# Nanobody interface with a Lactobacillus UPF0122 protein

The target was UPF0122 protein KIMC2_06680, from an unclassified Lactobacillus.

Target sequence: MNYVEKLRITQLIDVYGELLTDKQRDYLTFYYDEDLSLNEIGEYFKISRQAVSENLRRSVQQLENYEEKIGVLNRLDQLEQVLNQAEEKEQAPKDLIEKIRTIMDFERGN

Starting nanobody, numbered sequentially rather than by an antibody scheme: QVQLVETGGGLVQPGGSLRLSCTASGFTLSDRANTWYRQAPGKQRELVAVIFKKEDFVNYTDSVRGRFTISRDNTKNMVYLQMNSLKPEDTAVYYCNVNGFDSWGQGTQVTVSS

Modelled complex:
């Protein structure tokens, strides 16, 4: 499994998972968080490996569609870059930066 | 079965405002994220706004950001969409949705005419 793809999809689940069906979340968490194989997930839900793969693909595409339309991760990444620069240049009090990061962590689904 | 009811649509001039309301029978809206979608004739239903289970966290599509506000009143079991600075391209049937369920109400028509 690609590290970068897994990290991104996990971030998308954390932000947008409330917008998915319970079944979609189960497929995604089993595969991306619990590292179950397509075969193991198929045995769990009593469906074929191919059906699991298709449901995962559609669920990932739906997460990407939410990010395309809402852009939460993209905006949080931009905010993190601004905060990092402000911290490096001592342009803001550290406690203010940490309060802002705490709010950003809630938006990320932490 | 969850049944959703949207109200508050109507005819308004460009620059005007409308407030849409949504309620659900047999379900508490704050138990899940709530969304507003819209569908113009001949187009696919598109996302407009979301309020997550924690009502302090809301998000919007770029086309409505700064003009529309989603909110929830848990006491009344209602979700709202305040629409300001309306444009002709906002003309659509508006639907609320409780995410995690695959059911839709009748929607409410919003028409912004020049």
């Amino acid at each position: 499994m690609n590290y970068v793809e897994k990290l991104r999809i996990t971030q998308l689940i954390d932000v947008y998972g409330e917008l998915l069906t319970d079944k979609q979340r189960d497929y995604l968490t089993f595969y991306y968080d619990e590292d179950l194989s397509l075969n193991e997930i198929g045995e769990y839900f009593k469906i074929s490996r191919q059906a699991v793969s298709e449901n995962l693909r559609r669920s990932v595409q739906q997460l990407e569609n939410y990010e395309e339309k809402i852009g939460v991760l993209n905006r949080l990444d931009q905010l993190e870059q601004v905060l990092n620069q402000a911290e490096e240049k001592e342009q803001a009090p550290k406690d203010l930066i940490e309060k802002i990061r705490t709010i950003m962590d809630f938006e990320r689904g932490n | 079965q969850v049944q959703l009811v949207e109200t508050g649509g109507g005819l308004v001039q460009p620059g005007g405002s409308l407030r849409l309301s949504c309620t659900a029978s047999g379900f508490t809206l704050s138990d899940r994220a709530n969304t507003w979608y819209r569908q113009a004739p001949g187009k696919q239903r598109e996302l407009v706004a979301v309020i997550f289970k924690k009502e302090d966290f809301v998000n919007y599509t770029d086309s409505v950001r700064g003009r529309f506000t989603i909110s929830r009143d848990n006491t009344k079991n209602m979700v709202y969409l305040q629409m300001n600075s309306l444009k002709p391209e906002d003309t659509a049937v508006y639907y609320c949705n409780v995410n995690g369920f695959d059911s839709w109400g009748q929607g409410t028509q919003v028409t912004v005419s020049s």

All structures and binding effects here were predicted, not measured, and may be mistaken.

## CDR2 and the neighbouring loops

The first candidate carried K54R in CDR2, and predicted affinity fell sharply relative to the starting design, its parent. The binder's Lys54 had only grazed target Phe106. Arginine kept the positive charge on a broader, flatter end group, yet the nanobody could no longer be placed reliably on the target. So faint an original contact did not explain the loss.

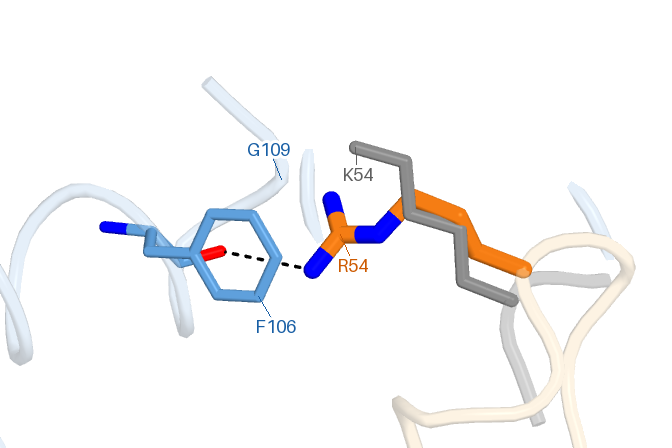
K54R near target Phe106 and Gly109, with the old side chain in gray, the new one in orange and target residues in blue. Here and below, any dashes link polar atoms that lie close in one sampled model; the discussion ignores those that don't recur across predictions.

F101L in CDR3 left predicted affinity about the same and was not kept. Neither phenylalanine nor the smaller leucine stayed in contact with the target, which suggested that the aromatic ring contributed little to the interface.

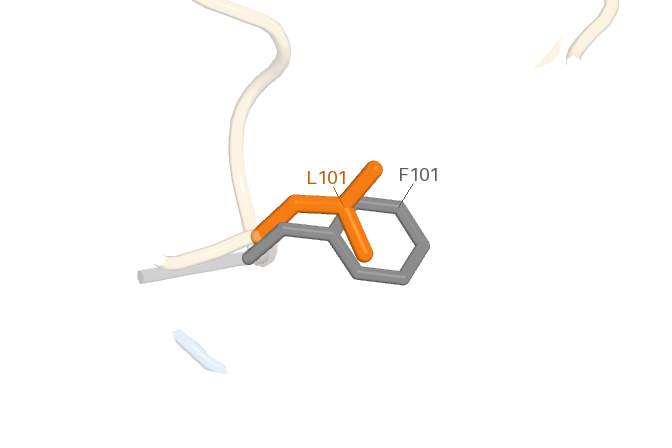
F101L, with no target residue near enough to be drawn.

With R32Y in CDR1 and F57T in CDR2, predicted affinity was much lower, and the parent stayed. The binder's Arg32 had formed a salt bridge with target Asp22, while its Phe57 had rested against Phe106 and Glu107 on a target helix. Tyrosine removed the charge, and threonine replaced a broad ring with a short polar side chain. Either could have been responsible, and no dependable model of the complex emerged.

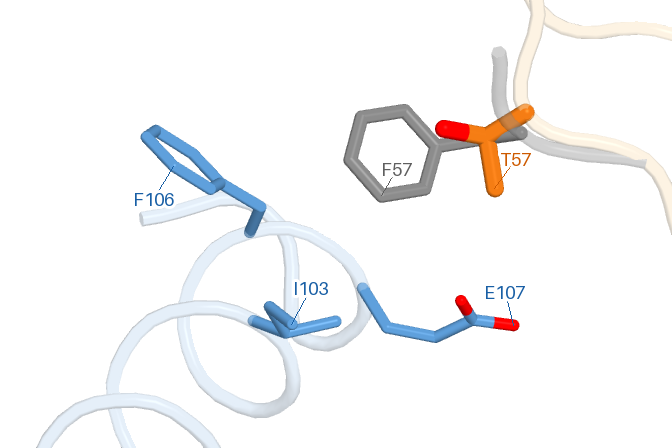
F57T laid onto the parent's pose, beside target Ile103, Phe106 and Glu107.

The CDR2 pair V50Y and V58H made little difference to predicted affinity and was set aside. The binder's Val50 had touched target Leu19, and the larger tyrosine reached target Tyr16 and Ile70 as well. Position 58 had no lasting contact in either form. Nearby binder residues gained contacts, including Phe52 with target Tyr16, but others lost them, including the hydrogen bond from Asn59 to target Arg75. The gains and losses may have cancelled.

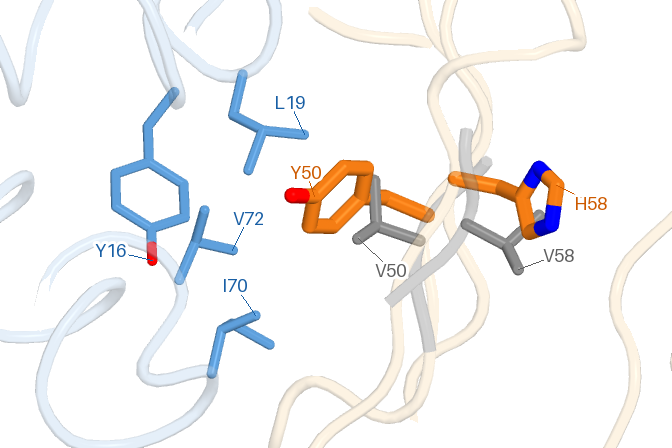
V50Y and V58H with target Tyr16, Leu19, Ile70 and Val72.

Combining N59Y in CDR2 with N99I and G100L in CDR3 was predicted to impair binding severely, and all three were dropped. The binder's Asn59 had lain against target Ile70 and Val72 while hydrogen bonding to target Arg75 and Glu107. In CDR3, Asn99 had met target Leu19, and Gly100 had brushed target Thr21. A bulky tyrosine might have disrupted the hydrogen bonds, or losing glycine might have strained the loop, but the new complex was too uncertain to tell.

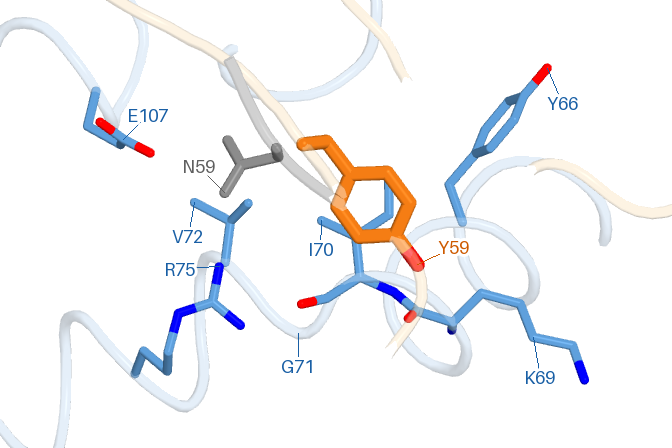
N59Y superimposed on the parent's pose, among target residues including Ile70, Val72, Arg75 and Glu107.

Predicted affinity fell steeply when K54W was paired with N59Y, so the parent was retained. This candidate put a large ring at the binder's glancing contact with target Phe106 and again removed the amide that bonded to target Arg75 and Glu107. It had no reliable binding position. Both N59Y candidates fitted a preference for a compact polar residue at 59, although neither isolated that mutation.

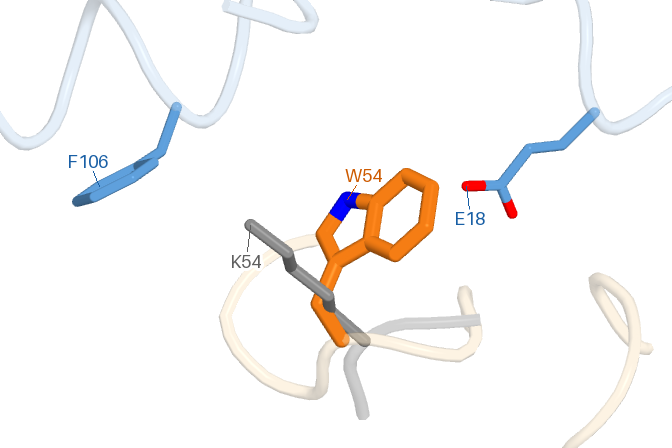
K54W laid onto the parent's pose, near target Glu18 and Phe106.

## Around target Glu18, Leu19 and Phe106

F52P, alone in CDR2, gave a far lower predicted affinity and was rejected. The ring of binder Phe52 had covered Glu18 and Leu19 in a target loop, and without it no convincing complex was found. Proline offers much less surface, restricts the backbone and lacks an amide hydrogen, so the cause could have been lost packing, a distorted CDR2 or both.

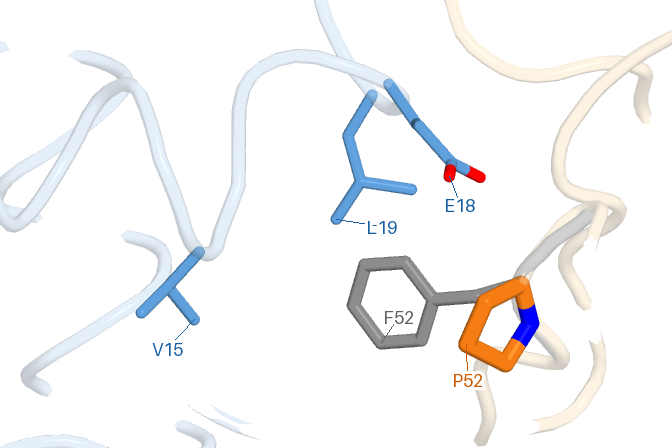
F52P overlaid on the parent's pose, with target Val15, Glu18 and Leu19.

The next candidate joined N34V in CDR1 to F57D in CDR2; predicted affinity fell a long way, and neither was kept. Binder Asn34 had made no persistent contact, whereas Phe57 had leaned on target Phe106 and Glu107. Aspartate would have removed that aromatic packing and brought a negative charge close to the target's glutamate. The mutant's placement was uncertain, however, and an effect of N34V on the nanobody's own structure remained possible.

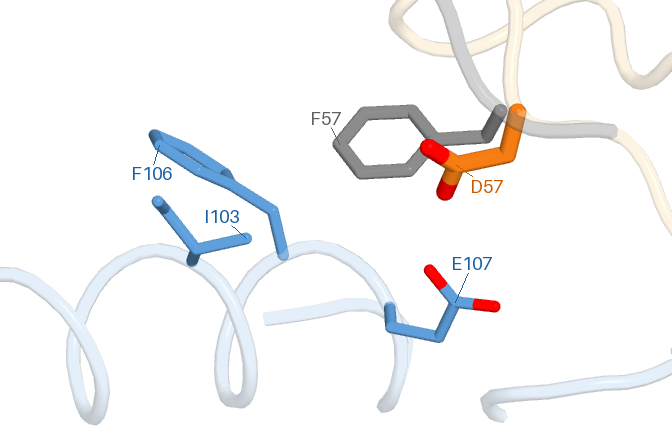
F57D laid onto the parent's pose, facing target Ile103, Phe106 and Glu107.

Together, A33Y in CDR1 and F52M and V58I in CDR2 were predicted to impair binding greatly, and the candidate was discarded. Binder Ala33 and Phe52 had both touched target Glu18, with Phe52 also reaching target Leu19, while binder Val58 had no regular partner. Enlarging the alanine while swapping a flat ring for flexible methionine may have spoiled the fit to this target loop. No trustworthy structure was available to separate the effects.

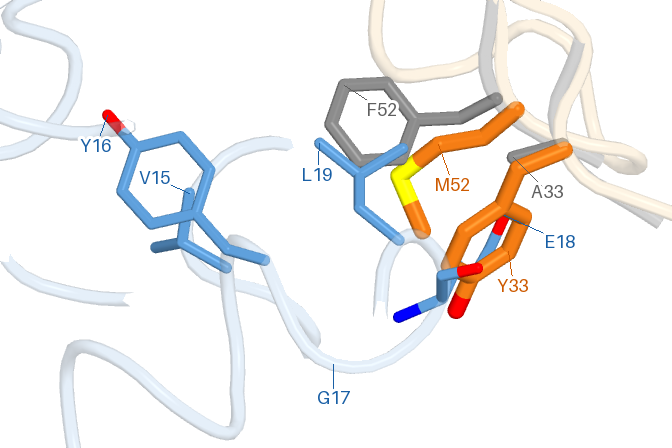
F52M and A33Y superimposed on the parent's pose, along target Val15 to Leu19.

For T35F in CDR1 with K54V in CDR2, predicted affinity was much lower, leaving the parent in place. Binder Thr35 had only skimmed target Leu19, as Lys54 had target Phe106, and the mutant found no well-defined position. Those light contacts explained little, though there may have been too little room for a ring at 35.

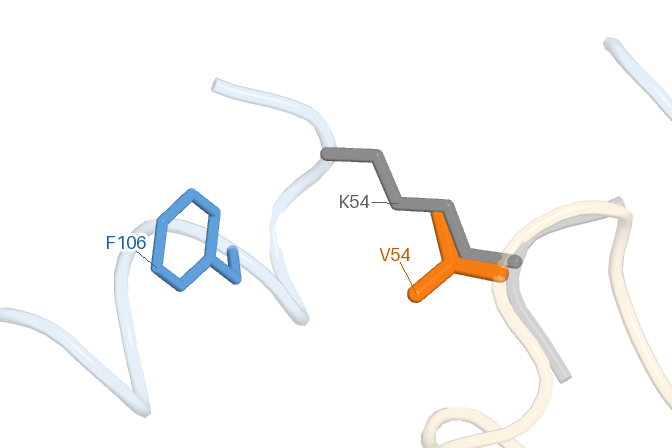
K54V overlaid on the parent's pose, next to target Phe106.

K53D and F57H in CDR2, with N99I in CDR3, lowered predicted affinity markedly and were not carried forward. Binder Lys53 had made a backbone hydrogen bond to target Glu18. Aspartate could in principle keep that bond, but might have been repelled by the glutamate. The other mutations put a smaller, more polar ring against target Phe106 and a branched side chain against target Leu19. With the complex poorly defined, none could be singled out.

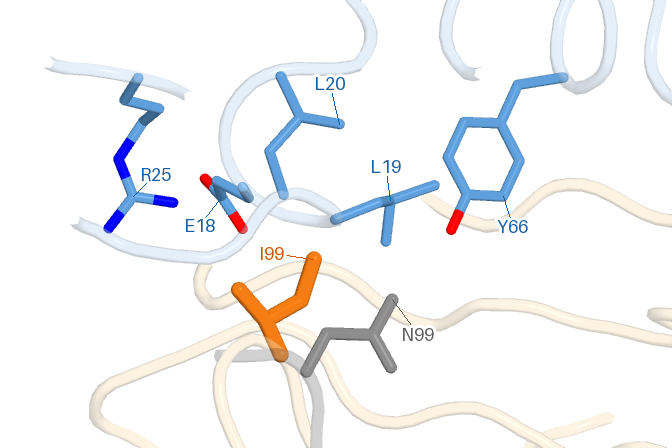
N99I laid onto the parent's pose, with target Glu18, Leu19, Leu20, Arg25 and Tyr66.

## CDR3 and the tip of CDR2

N99P in CDR3 left predicted affinity essentially unchanged, so the starting design remained the parent. Proline sat against target Leu19, as asparagine had. Elsewhere in the binder, Lys53 gained packing against target Glu18, while Arg32 lost its salt bridge to target Asp22, Phe57 left target Glu107 and Asn59 left target Val72. The loop appeared to tolerate a rigid residue here, without a net benefit.

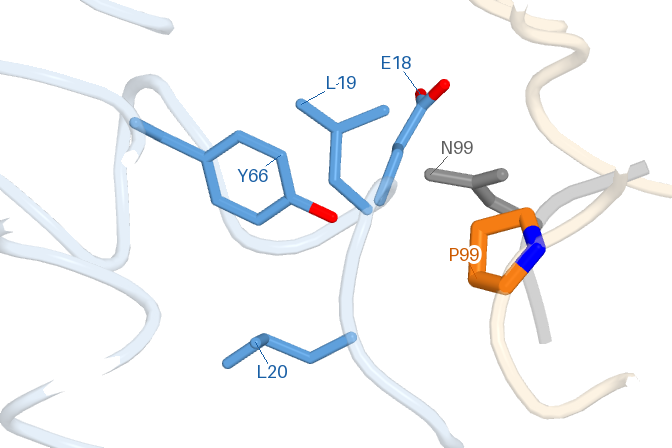
N99P beside target Glu18, Leu19, Leu20 and Tyr66.

When K54R, N99P and G100A came together, predicted affinity rose sharply, and this candidate became the parent. Binder Arg54 lay against target Phe106, which lysine had only grazed, and Pro99 kept the contact with target Leu19. Where binder Gly100 had brushed target Thr21, Ala100 formed a hydrogen bond between its own backbone and that of target Asp22. Binder Lys53 also gained packing against target Glu18, although Phe57 lost target Phe106 and Asn59 lost target Val72 and Glu107.

Proline and alanine both narrow the shapes a backbone can adopt, so they may have held CDR3 in a suitable conformation. Alone, K54R had been strongly unfavorable and N99P neutral. G100A was never tried alone, so the gain could have come from that mutation or from the combination.

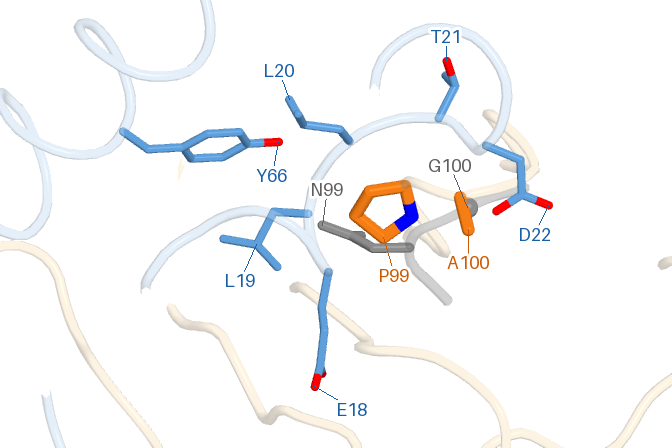
N99P and G100A alongside target Glu18 to Asp22 and Tyr66.

On this parent, D56N in CDR2 was predicted to improve binding and was carried forward. Neither residue at 56 held a contact with the target, but binder Arg54 gained a salt bridge to target Glu18. Binder Asn59 also recovered target Val72, while Lys53 gave up its packing against target Glu18. Removing a nearby negative charge with almost no change in size may have freed the arginine to pair with the target.

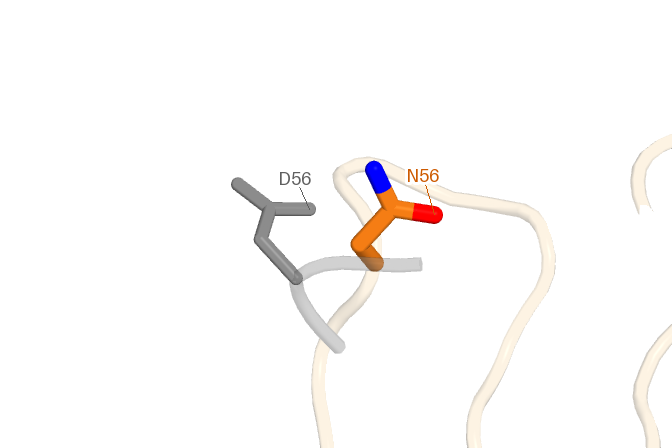
D56N, with no target residue within drawing distance.

F52Y in CDR2 came next, and predicted affinity was far lower, so phenylalanine stayed. Binder Phe52 had covered target Glu18 and Leu19, but tyrosine made no sustained contact, and binder Asn59 lost target Val72 and Arg75. The added hydroxyl may have lacked room or a hydrogen-bond partner at the original site. Taken with F52P, this suggested a close fit specific to phenylalanine.

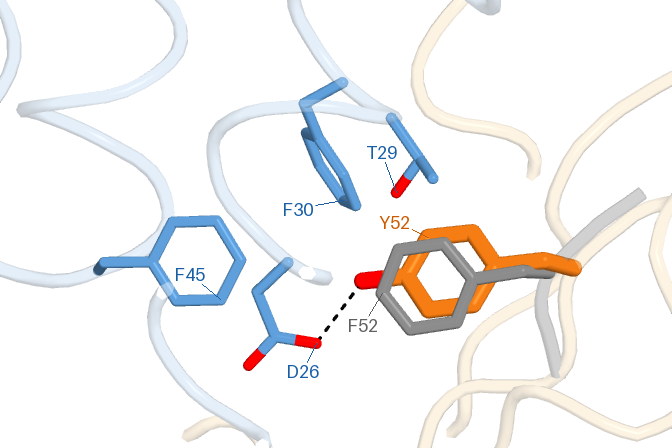
F52Y with the parent laid onto the new pose, near target Asp26, Thr29, Phe30 and Phe45.

Predicted affinity rose with E55L in CDR2 and F101L in CDR3, and both entered the parent. Binder Glu55 had already touched target Phe106, and leucine offered that ring a nonpolar partner. Nearby, binder Phe57 gained target Ile103 and Phe106, and Arg54 reached target Glu107. In CDR3, position 101 lost its faint contact with target Asp22, and Ala100 lost its backbone bond to the same residue. Better hydrophobic packing around Leu55 seemed the likelier cause, since F101L had been neutral alone, though on a different parent.

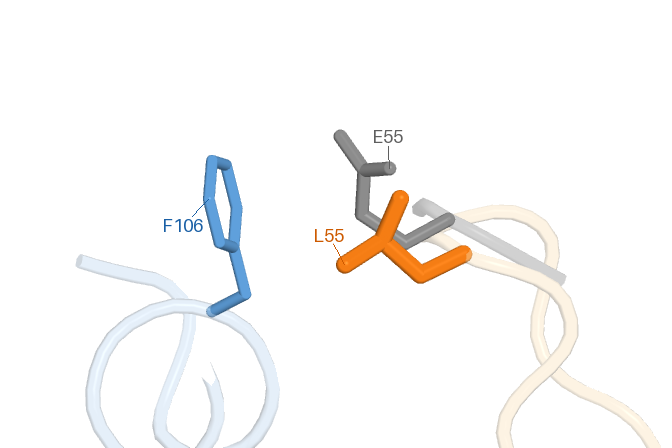
E55L against target Phe106.

## CDR1 and target Glu18 to Asp22

R32Y in CDR1 with P99F in CDR3 was predicted to impair binding strongly, and the parent was kept. Binder Arg32 had paired with target Asp22, whereas tyrosine found no stable partner. Binder Phe99 retained proline's contact with target Leu19 and extended to target Leu20, Thr21 and Gln62. The wider contact did not rescue the candidate, which may have suffered from the missing charge, the loss of proline's rigidity or the added bulk.

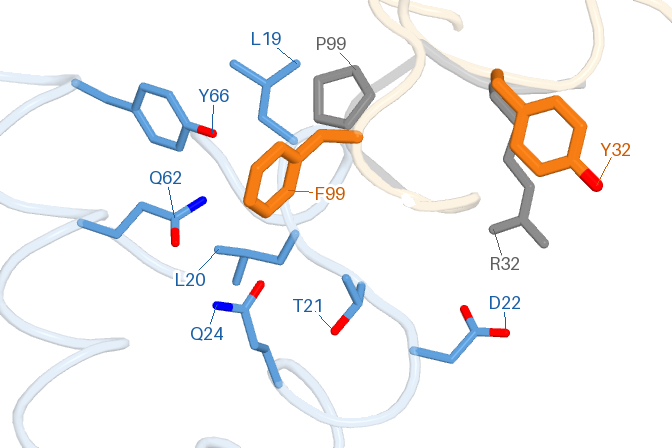
P99F and R32Y with target residues including Leu19, Leu20, Thr21, Asp22 and Gln62.

With A33Y alone in CDR1, predicted affinity fell heavily, and the mutation was rejected. The methyl group of binder Ala33 had sat against target Glu18, and the tyrosine version could not be positioned with any certainty. The site probably had too little space for a ring, which would also fit the earlier candidate containing A33Y.

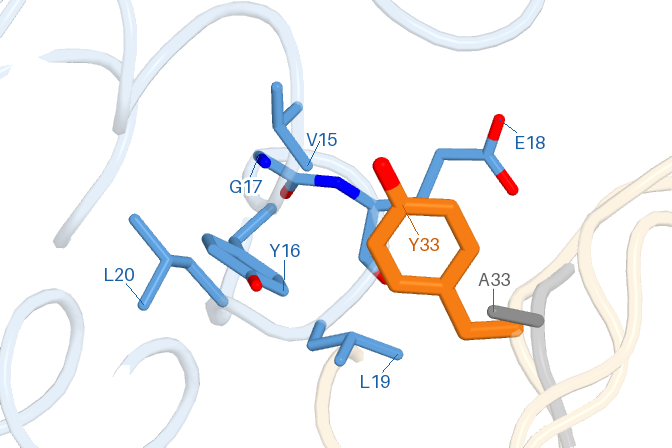
A33Y laid onto the parent's pose, along target Val15 to Leu20.

## The interface as a whole

The best design carried K54R, E55L, D56N, N99P, G100A and F101L. Its predicted affinity was far higher than that of the starting nanobody, and its interface was modelled with confidence.

Final sequence: QVQLVETGGGLVQPGGSLRLSCTASGFTLSDRANTWYRQAPGKQRELVAVIFKRLNFVNYTDSVRGRFTISRDNTKNMVYLQMNSLKPEDTAVYYCNVPALDSWGQGTQVTVSS

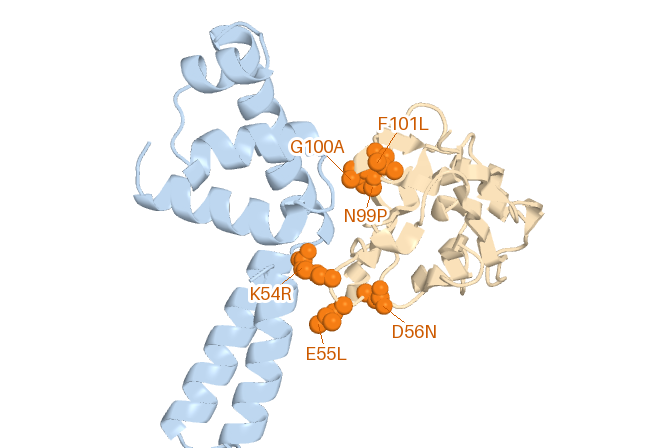
The whole final complex, with the target in pale blue, the binder in pale orange and side chains that differ from the start as orange spheres.

The predictions favored a binder that fitted closely around target Glu18 and Leu19, using a small Ala33, an aromatic Phe52, the backbone of Lys53, and Val50 and Pro99 against the leucine. Against the target helix bearing Ile103, Phe106 and Glu107, they favored the hydrophobic binder residues Leu55 and Phe57. In the final model, binder Arg54 linked these patches through a salt bridge to target Glu18 and hydrogen bonds to the backbone of target Val15, Phe106 and Glu107. That arginine was favored only alongside Pro99 and Ala100, and a neutral Asn56 helped further.

Around this core, the favored binder kept a positive Arg32 for target Asp22 and a compact, polar Asn59 for target Arg75 and Glu107. Its framework residues Leu47 and Thr61 touched target Tyr66 and Lys69 but were never varied.

The predictions argued most clearly against replacing binder Phe52, even with tyrosine, and against a bulky ring at 33. Tyrosine at 32 or 59, smaller polar or acidic residues at 57, and isoleucine or phenylalanine at 99 also looked unfavorable, though they were seen only in combination with other mutations.